# Side-chain swaps in a minibinder against a C-type lectin domain-containing protein

The target is a C-type lectin domain-containing protein from Percomorphaceae.

Target sequence: MKSLTFLISALLVLGSADGENDSFVIVKVISDSASGLSCHHGWTPYGSRCFLYVPARLTWTSAEKFCLSMKANLASVHSYSEHLAIQRMIANVAHANFPAWLGGSDCQREGTWLWSDGTSFNYRYDGVFNNVGGNQHCLHMNFGSANIWNDLQCSHTLPFVCAKKRRTYG

Starting binder sequence: PTPQERLMRAIARTFWQMDNTAEQEEALMKQILPLAEEVMAMRKSGENQEELARKRVTLRAMLRRLIALERRYERLERRFKELLAQ

Backbone model:
Amino acid sequence: MKSLTFLISALLVLGSADGENDSFVIVKVISDSASGLSCHHGWTPYGSRCFLYVPARLTWTSAEKFCLSMKANLASVHSYSEHLAIQRMIANVAHANFPAWLGGSDCQREGTWLWSDGTSFNYRYDGVFNNVGGNQHCLHMNFGSANIWNDLQCSHTLPFVCAKKRRTYG
Amino acid sequence: PTPQERLMRAIARTFWQMDNTAEQEEALMKQILPLAEEVMAMRKSGENQEELARKRVTLRAMLRRLIALERRYERLERRFKELLAQ
């Protein structure tokens, strides 16, 4: 707020804006910076993070590598509200509740679930976690008509959700 | 490369360009704010007219660069949206 007012005053004093659009652009940049809400376009903010639904179908490992290429990971989920926010994002973007990879896996030790982003696996939405055959399993959401969580062979290809922290100024 | 692979690489590249452009905007803002404060203070005092003129030229150049960066960012955002819709 203080910075915005000051820069507007400086623009008016200097006569440096080449037109109405230049002043608007500067105001927008300052306002975005001052708000601290910095998810790039296409990403959906929730809490301290930004989420992206990617409709391309990739294996779990390829999906994680793709998220990493954008300084993100496959999404971890830490509350019911966060689960619902991700579900709503998928429904809004895709106009359907498509299954989507999340960042959970127990590939290192069966039954020990870890998030690929290194955060604590401290929340589990209801789902089918049957681990039949001891196959290494990866986590996805929107399984079945109830849109629950499910473990699936990591070699299957699904759309996916990336998550990253909001951009910080500094 | 497959069409999907080309699309995924374009998405990632566009994201990196957006992120880099935003970082440049932020770094430039950190330079603009203190210079703008200094210029306004010097105008109020009425002293050091030659130095004031030089600083005003510098400030104007920085503001024009900020505008150019933001317009590039907006083009990248549109491309990112288009790529995701494919």
């Amino acid at each position: 707020m203080k910075s915005l007012t000051f820069l507007i005053s400086a623009l008016l004093v200097l006569g440096s804006a080449d037109g109405e659009n230049d002043s608007f652009v500067i105001v927008k940049v300052i306002s975005d910076s001052a708000s601290g809400l910095s998810c790039h376009h296409g990403w959906t903010p929730y809490g301290s993070r930004c989420f992206l639904y990617v409709p391309a179908r990739l294996t779990w490992t390829s999906a994680e590598k793709f998220c990493l290429s954008m300084k993100a990971n496959l999404a971890s989920v830490h509350s019911y509200s966060e689960h619902l926010a991700i579900q709503r994002m998928i429904a809004n973007v895709a106009h359907a509740n498509f299954p989507a990879w999340l960042g959970g896996s127990d590939c290192q030790r069966e039954g020990t679930w870890l998030w690929s982003d290194g955060t604590s696996f401290n929340y589990r939405y209801d789902g089918v976690f049957n681990n039949v055959g001891g196959n290494q399993h990866c986590l996805h959401m929107n399984f079945g008509s109830a849109n629950i969580w499910n473990d699936l062979q990591c070699s299957h290809t699904l759309p996916f959700v990336c998550a990253k922290k909001r951009r910080t100024y500094g | 490369p497959t069409p999907q692979e080309r699309l995924m690489r374009a998405i990632a590249r566009t994201f990196w360009q957006m992120d880099n452009t935003a970082e440049q905007e932020e770094a430039l803002m950190k330079q603009i704010l203190p210079l703008a404060e200094e210029v306004m203070a010097m105008r109020k005092s009425g002293e050091n007219q030659e130095e004031l003129a030089r600083k005003r030229v510098t400030l104007r150049a920085m503001l024009r660069r900020l505008i150019a960066l933001e317009r590039r960012y907006e083009r990248l955002e549109r491309r990112f949206k288009e790529l995701l819709a494919q």

Every structure and binding outcome described here is a computed prediction, and none comes from an assay.

Step 1. The swap Glu77→Leu replaces an acid in the binder's second helix that rests against target His41. The variant is predicted to bind less well than the starting design, which remains the running best. No reliable pose emerges, so contacts cannot explain the loss.

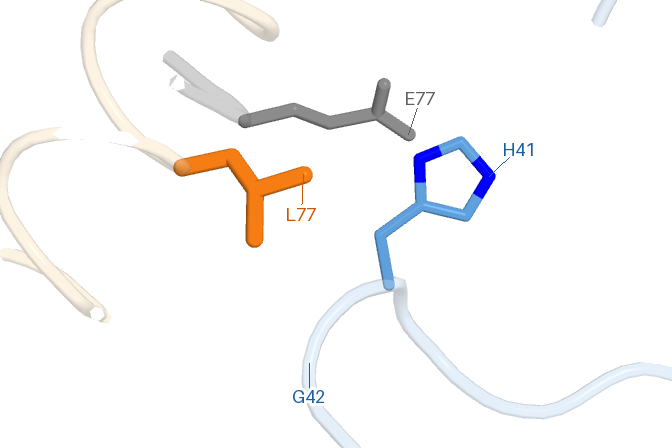
Glu77→Leu beside target His41 and Gly42, with the old side chain in gray, the new one in orange and target residues in blue. Throughout, dashed lines are the polar contacts of just the one model drawn; the description keeps to bonds found in a majority of the models.

Step 2. Phe15→Trp enlarges a ring in the binder's first helix that nestles among target His40, Trp43, Met70 and Lys164. The prediction is a setback. The binder cannot be placed with confidence, but a plausible inference is that the indole is too bulky for a site that accommodates a phenyl ring.

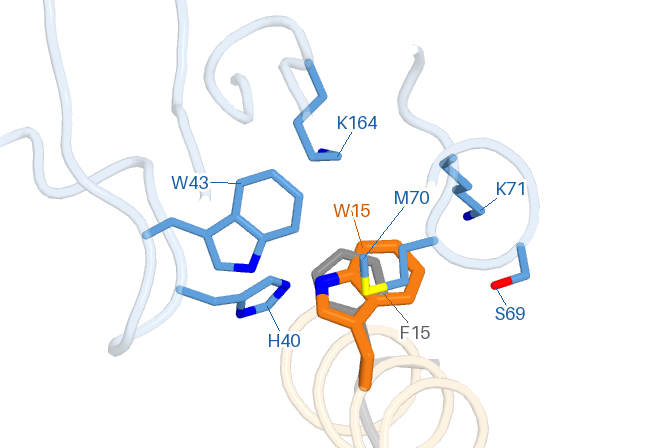
Phe15→Trp among target His40, Trp43, Met70 and Lys164.

Step 3. Gln4→Leu and Met18→Arg alter the first helix together. Binder Gln4 only grazes target Ala56, Arg57 and Leu58, while Met18 lies against target His40. The pair is predicted to be strongly affinity-lowering. There is no dependable pose to inspect. A positive charge may be a poor substitute for methionine against the histidine ring, though either swap could be responsible.

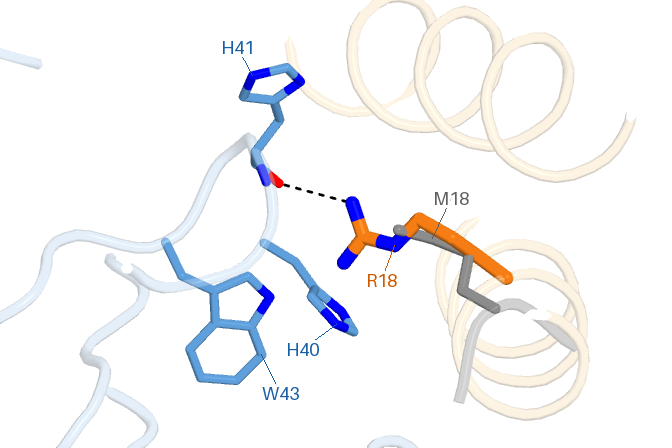
Met18→Arg near target His40, His41 and Trp43.

Step 4. Ala22→Asp puts an acid on the first helix, where alanine brushes target His40 and Arg167. In the modelled complex this is an affinity-neutral change, and it is not kept. The aspartate leans on His40 and forms a salt bridge with Arg167. The cost of desolvating the charge and giving up a good helix former may offset these gains.

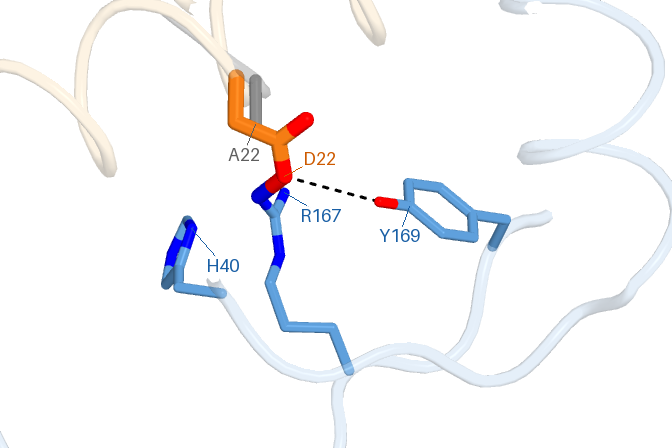
Ala22→Asp with target His40, Arg167 and Tyr169.

Step 5. Lys30→Arg exchanges one base for another where the first helix meets Gly170, the target's last residue. Given this swap, the variant is expected to roughly equal the running best, which is still the starting design. Arginine makes only glancing contact with Gly170. Binder Glu26 loses its hydrogen bond to that residue's backbone but gains a salt bridge with target Arg167, apparently an even trade.

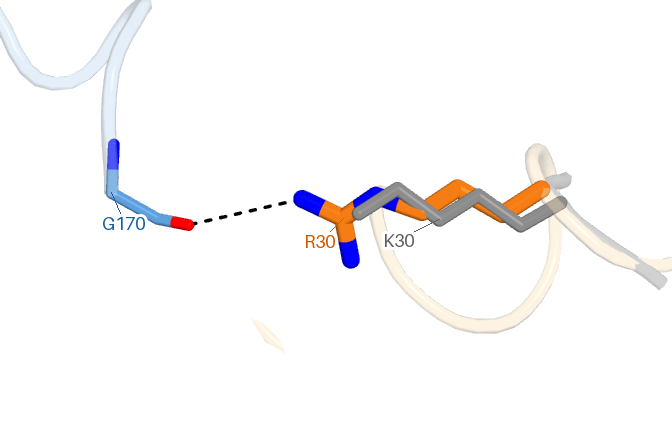
Lys30→Arg beside target Gly170.

Step 6. Glu23→Asp shortens a first-helix acid that just reaches target Lys71. The binder carrying it is predicted to outperform the running best, and takes its place. Asp23 forms a salt bridge with target Arg167, as binder Asp19 and Glu26 now do too, while binder Met40 loses contact with target Phe6. Since the charge is unchanged, the benefit probably comes from geometry, with the shorter side chain helping to gather a cluster of acids around the arginine.

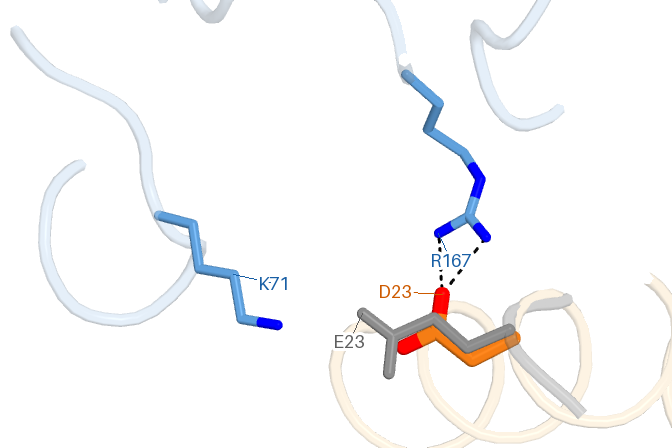
Glu23→Asp with target Lys71 and Arg167.

Step 7. With Asp23 carried forward, Glu25→Pro replaces a first-helix residue that has no lasting contact with the target. The computed result is a setback. The pose shifts, the proline skims target Val29, and binder Asp19 and Glu26 lose their bridges to target Arg167, although packing is gained at target Phe6, Leu7 and Val13. Proline lacks the amide hydrogen that a helix needs, so it may distort the stretch bearing the acidic cluster.

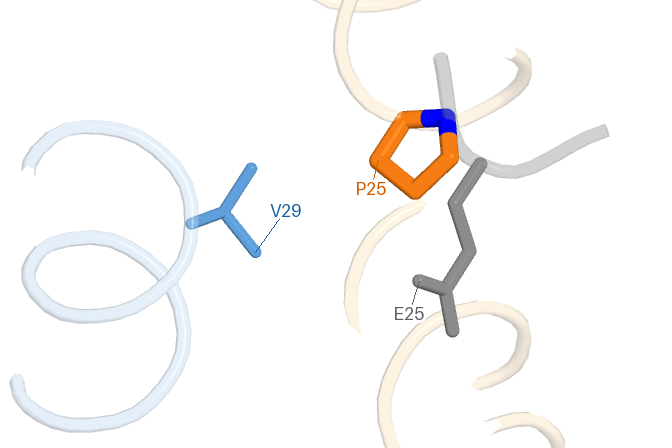
Glu25→Pro near target Val29.

Step 8. Glu37→Asp in the first helix is paired with Ile67→Arg in the second. Neither old residue touches the target steadily in the running best. The variant is predicted to be affinity-preserving and is set aside. In a shifted pose, Asp37 meets target Phe6, while Arg67 bridges to target Asp18 and Asp22 and lies against Val25. However, binder Glu70 comes close to the like charge of target Asp32, and binder Glu26 leaves target Tyr169, which may cancel the benefit.

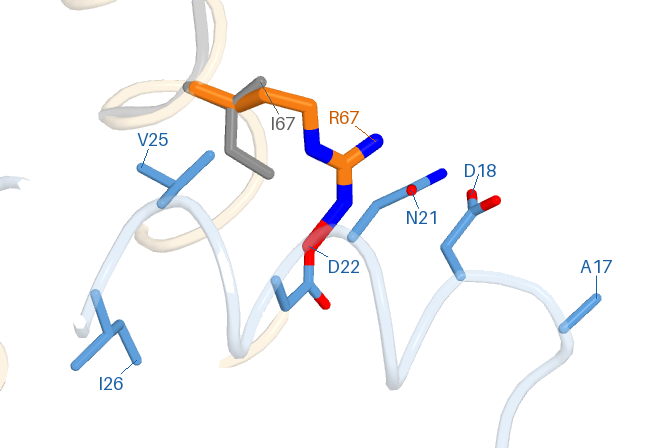
Ile67→Arg facing target Asp18, Asp22, Val25 and Ile26.

Step 9. Leu33→Lys changes a first-helix residue with no steady partner, and Phe80→Trp enlarges a second-helix ring that rests on target Trp43. The modelled effect on affinity is neutral, and the running best stands. Trp80 contacts target His41 and Met70 and hydrogen-bonds to the His41 backbone, while Lys33 grazes target Ser33 and Gly170. Binder Asn20 and Arg43 gain hydrogen bonds, but binder Trp16 loses its bond to the backbone of target Ser69. Position 80 seems to have more room for an indole than position 15.

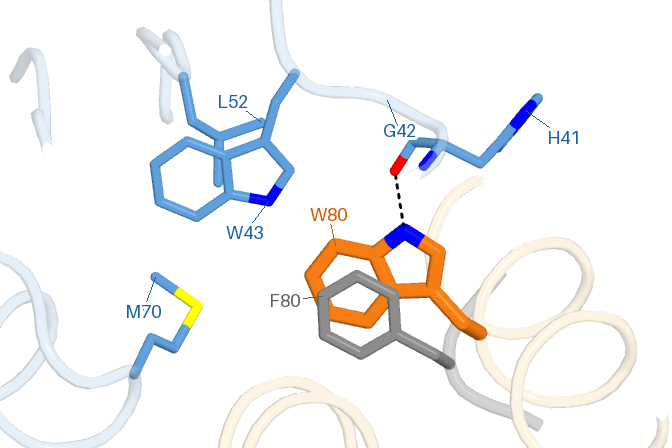
Phe80→Trp among target His41, Trp43, Leu52 and Met70.

Step 10. Glu70→Ala and Glu77→Gly remove two acids from the second helix. Glu70 has no steady contact in the running best, and Glu77 rests against target His41. Given both swaps, the variant is expected to surpass the running best by a wide margin, and both are carried forward. The pose shifts, with Ala70 lightly touching target Val25 and Val29, and Gly77 just reaching His41. Binder Met29 and Ile32 settle on target Phe6, and the backbone of binder Ala36 hydrogen-bonds to target Ser9. Shedding bulk and charge beside the target's valines may let the binder seat better, but neither swap is tested alone, so the credit belongs to the pair.

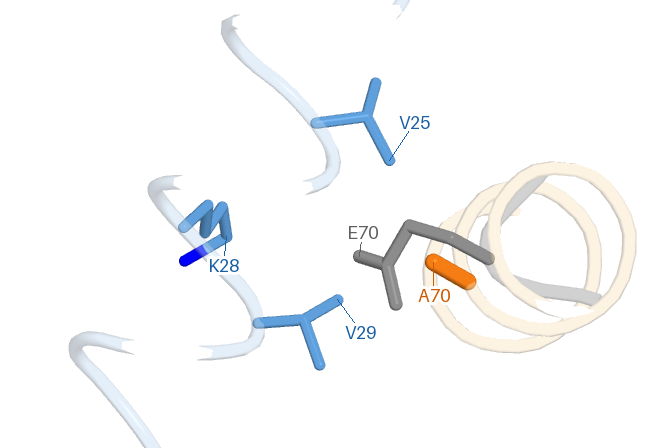
Glu70→Ala opposite target Val25, Lys28 and Val29.

Step 11. Glu25→Phe places an aromatic ring on the first helix, where glutamate brushes target Val29. This binder is predicted to match the new running best, and is not kept. Phe25 reaches target Leu37 as the pose moves. Other packing appears at target Phe6, Leu7 and Ala10, but the contacts gained by binder Met29, Ile32 and Ala36 in step 10 disappear, suggesting an exchange of comparable arrangements.

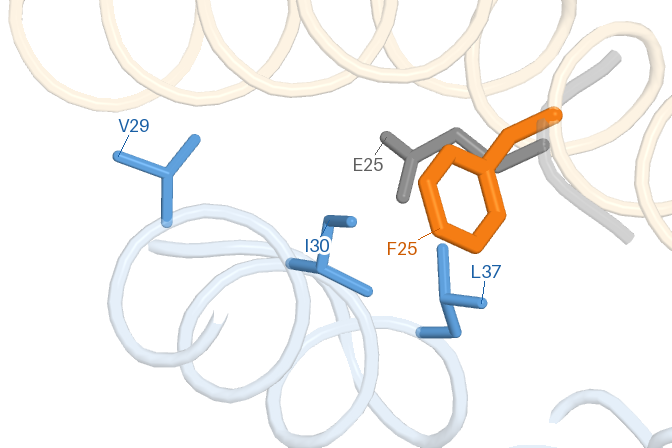
Glu25→Phe with target Val29, Ile30 and Leu37.

Step 12. Leu33→Phe replaces a first-helix leucine that now lies against target Phe6. The prediction is a neutral change, and leucine stays. The new ring contacts the same Phe6, with nothing gained or lost elsewhere, so an aromatic partner seems to offer no advantage over an aliphatic one.

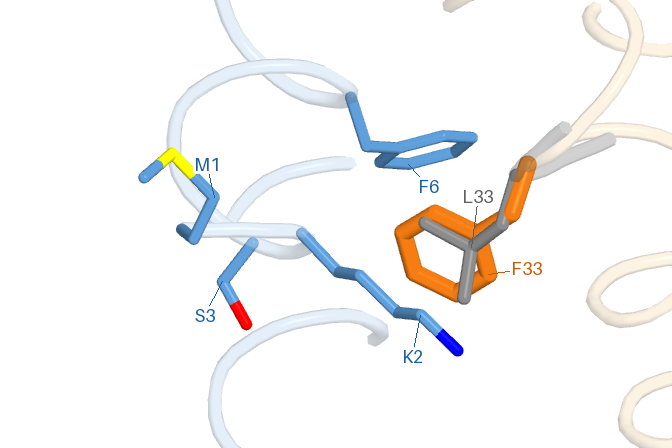
Leu33→Phe near target Met1, Lys2, Ser3 and Phe6.

Step 13. Ala22→Gly and Leu33→Gln both fall in the first helix, where the alanine skims target His40 and Arg167 and the leucine meets target Phe6. The pair is computed to be affinity-preserving and is not adopted. Gly22 has no stable contact, and Gln33 only brushes the target's N-terminal residues. The bridge from binder Asp19 to target Arg167 and the bond to target Ser9 are lost. New packing by binder Met18, Met29 and Leu66 may compensate.

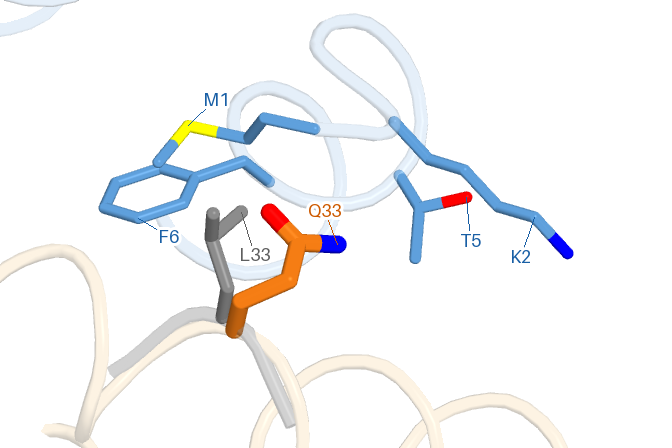
Leu33→Gln near target Met1, Lys2, Thr5 and Phe6.

Step 14. Phe15→Tyr and Met18→Tyr put phenols on neighboring turns of the first helix. Phe15 sits among target His40, Trp43, Met70 and Lys164, and Met18 shares His40. In the modelled complex the change is affinity-reducing. Tyr15 keeps most of the packing and hydrogen-bonds to target Lys164 and the Met70 backbone. Tyr18 stays on His40 and bonds to target Trp43 and the His41 backbone. These contacts do not explain the loss, though burying hydroxyl groups may cost more than their new bonds repay. The two swaps cannot be judged separately.

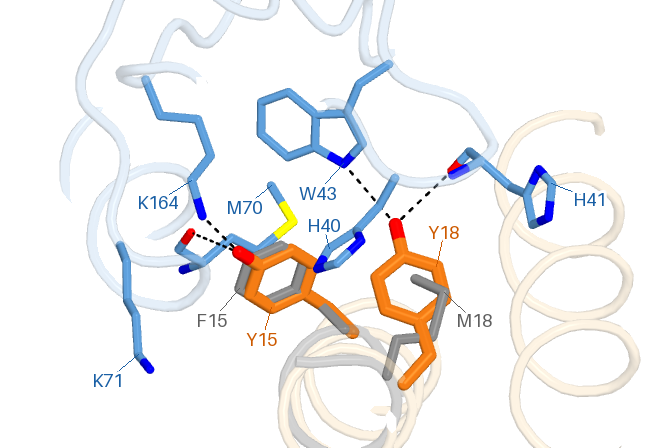
Phe15→Tyr and Met18→Tyr among target His40, His41, Trp43, Met70 and Lys164.

Step 15. Arg43→Gln removes a charge late in the first helix, where arginine lies against target Leu12. The variant is expected to bind about as well as the running best, which is retained. Glutamine contacts target Val13 instead, and packing is gained at target Leu7 and Leu14 as contacts with Phe6 and Ser9 are lost. The charge seems dispensable beside these nonpolar residues.

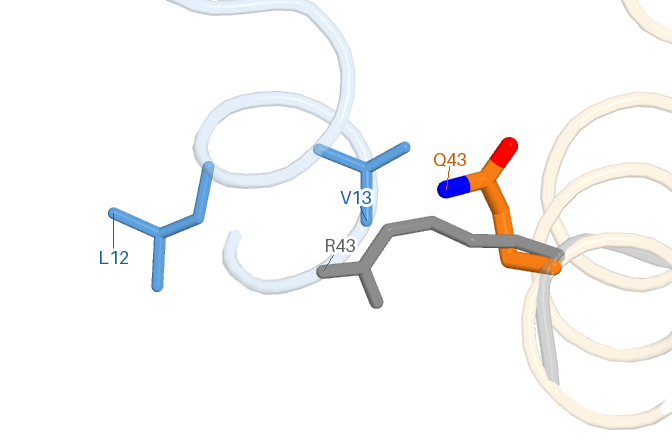
Arg43→Gln beside target Leu12 and Val13.

Step 16. Met8→Leu and Glu37→Arg alter distant parts of the first helix. Met8 rests on target Ala56 and Phe66, and Glu37 grazes target Lys2 and Thr5. The binder carrying both is predicted to match the running best and does not replace it. Leu8 keeps methionine's partners and adds target Leu58, whereas Arg37 finds no steady partner, and some contacts with target Phe6, Ile8 and Ser9 lapse. Leucine appears to suit the nonpolar patch, although opposing effects of the two swaps cannot be excluded.

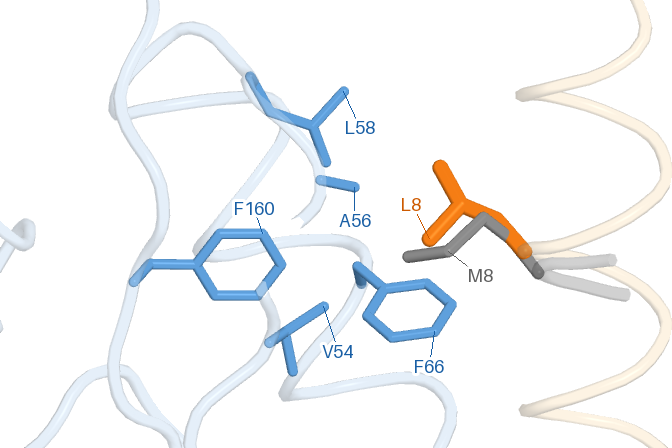
Met8→Leu among target Val54, Ala56, Leu58, Phe66 and Phe160.

The best design overall is that of step 10, carrying Glu23→Asp, Glu70→Ala and Glu77→Gly. It is predicted to bind far better than the start, and its interface is modelled with confidence.

Final binder sequence: PTPQERLMRAIARTFWQMDNTADQEEALMKQILPLAEEVMAMRKSGENQEELARKRVTLRAMLRRLIALARRYERLGRRFKELLAQ

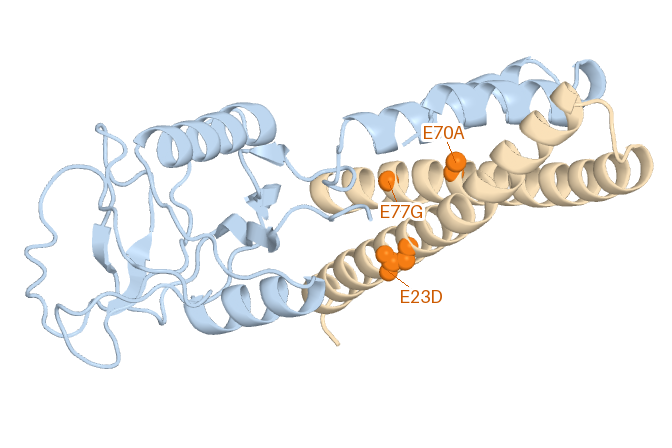
The final complex, with the target in pale blue, the binder in pale orange and the side chains that differ from the start as orange spheres.

The predictions favor a binder that combines nonpolar packing with a well-placed group of acids. Binder Phe15 fits among target His40, Trp43, Met70 and Lys164, with binder Met18 and Tyr73 against His40 and an aromatic ring at position 80 close by. Aliphatic side chains at binder positions 8 and 11 cover target Phe66. Binder Asp19, Asp23 and Glu26 converge on target Arg167, with aspartate preferred to glutamate at 23.

Along the target's N-terminal helices, the favored design uses hydrophobic residues at binder positions 29, 32, 40, 59, 63, 66 and 67, though these contacts vary with the pose, and it pairs small, uncharged residues at 70 and 77. Binder positions 22, 30, 33, 37 and 43 tolerate the swaps tried. The predictions argue against tryptophan at 15, proline at 25, leucine at 77, tyrosines at both 15 and 18, and Leu4 combined with Arg18. Added hydrogen bonds or salt bridges do not by themselves ensure better predicted binding.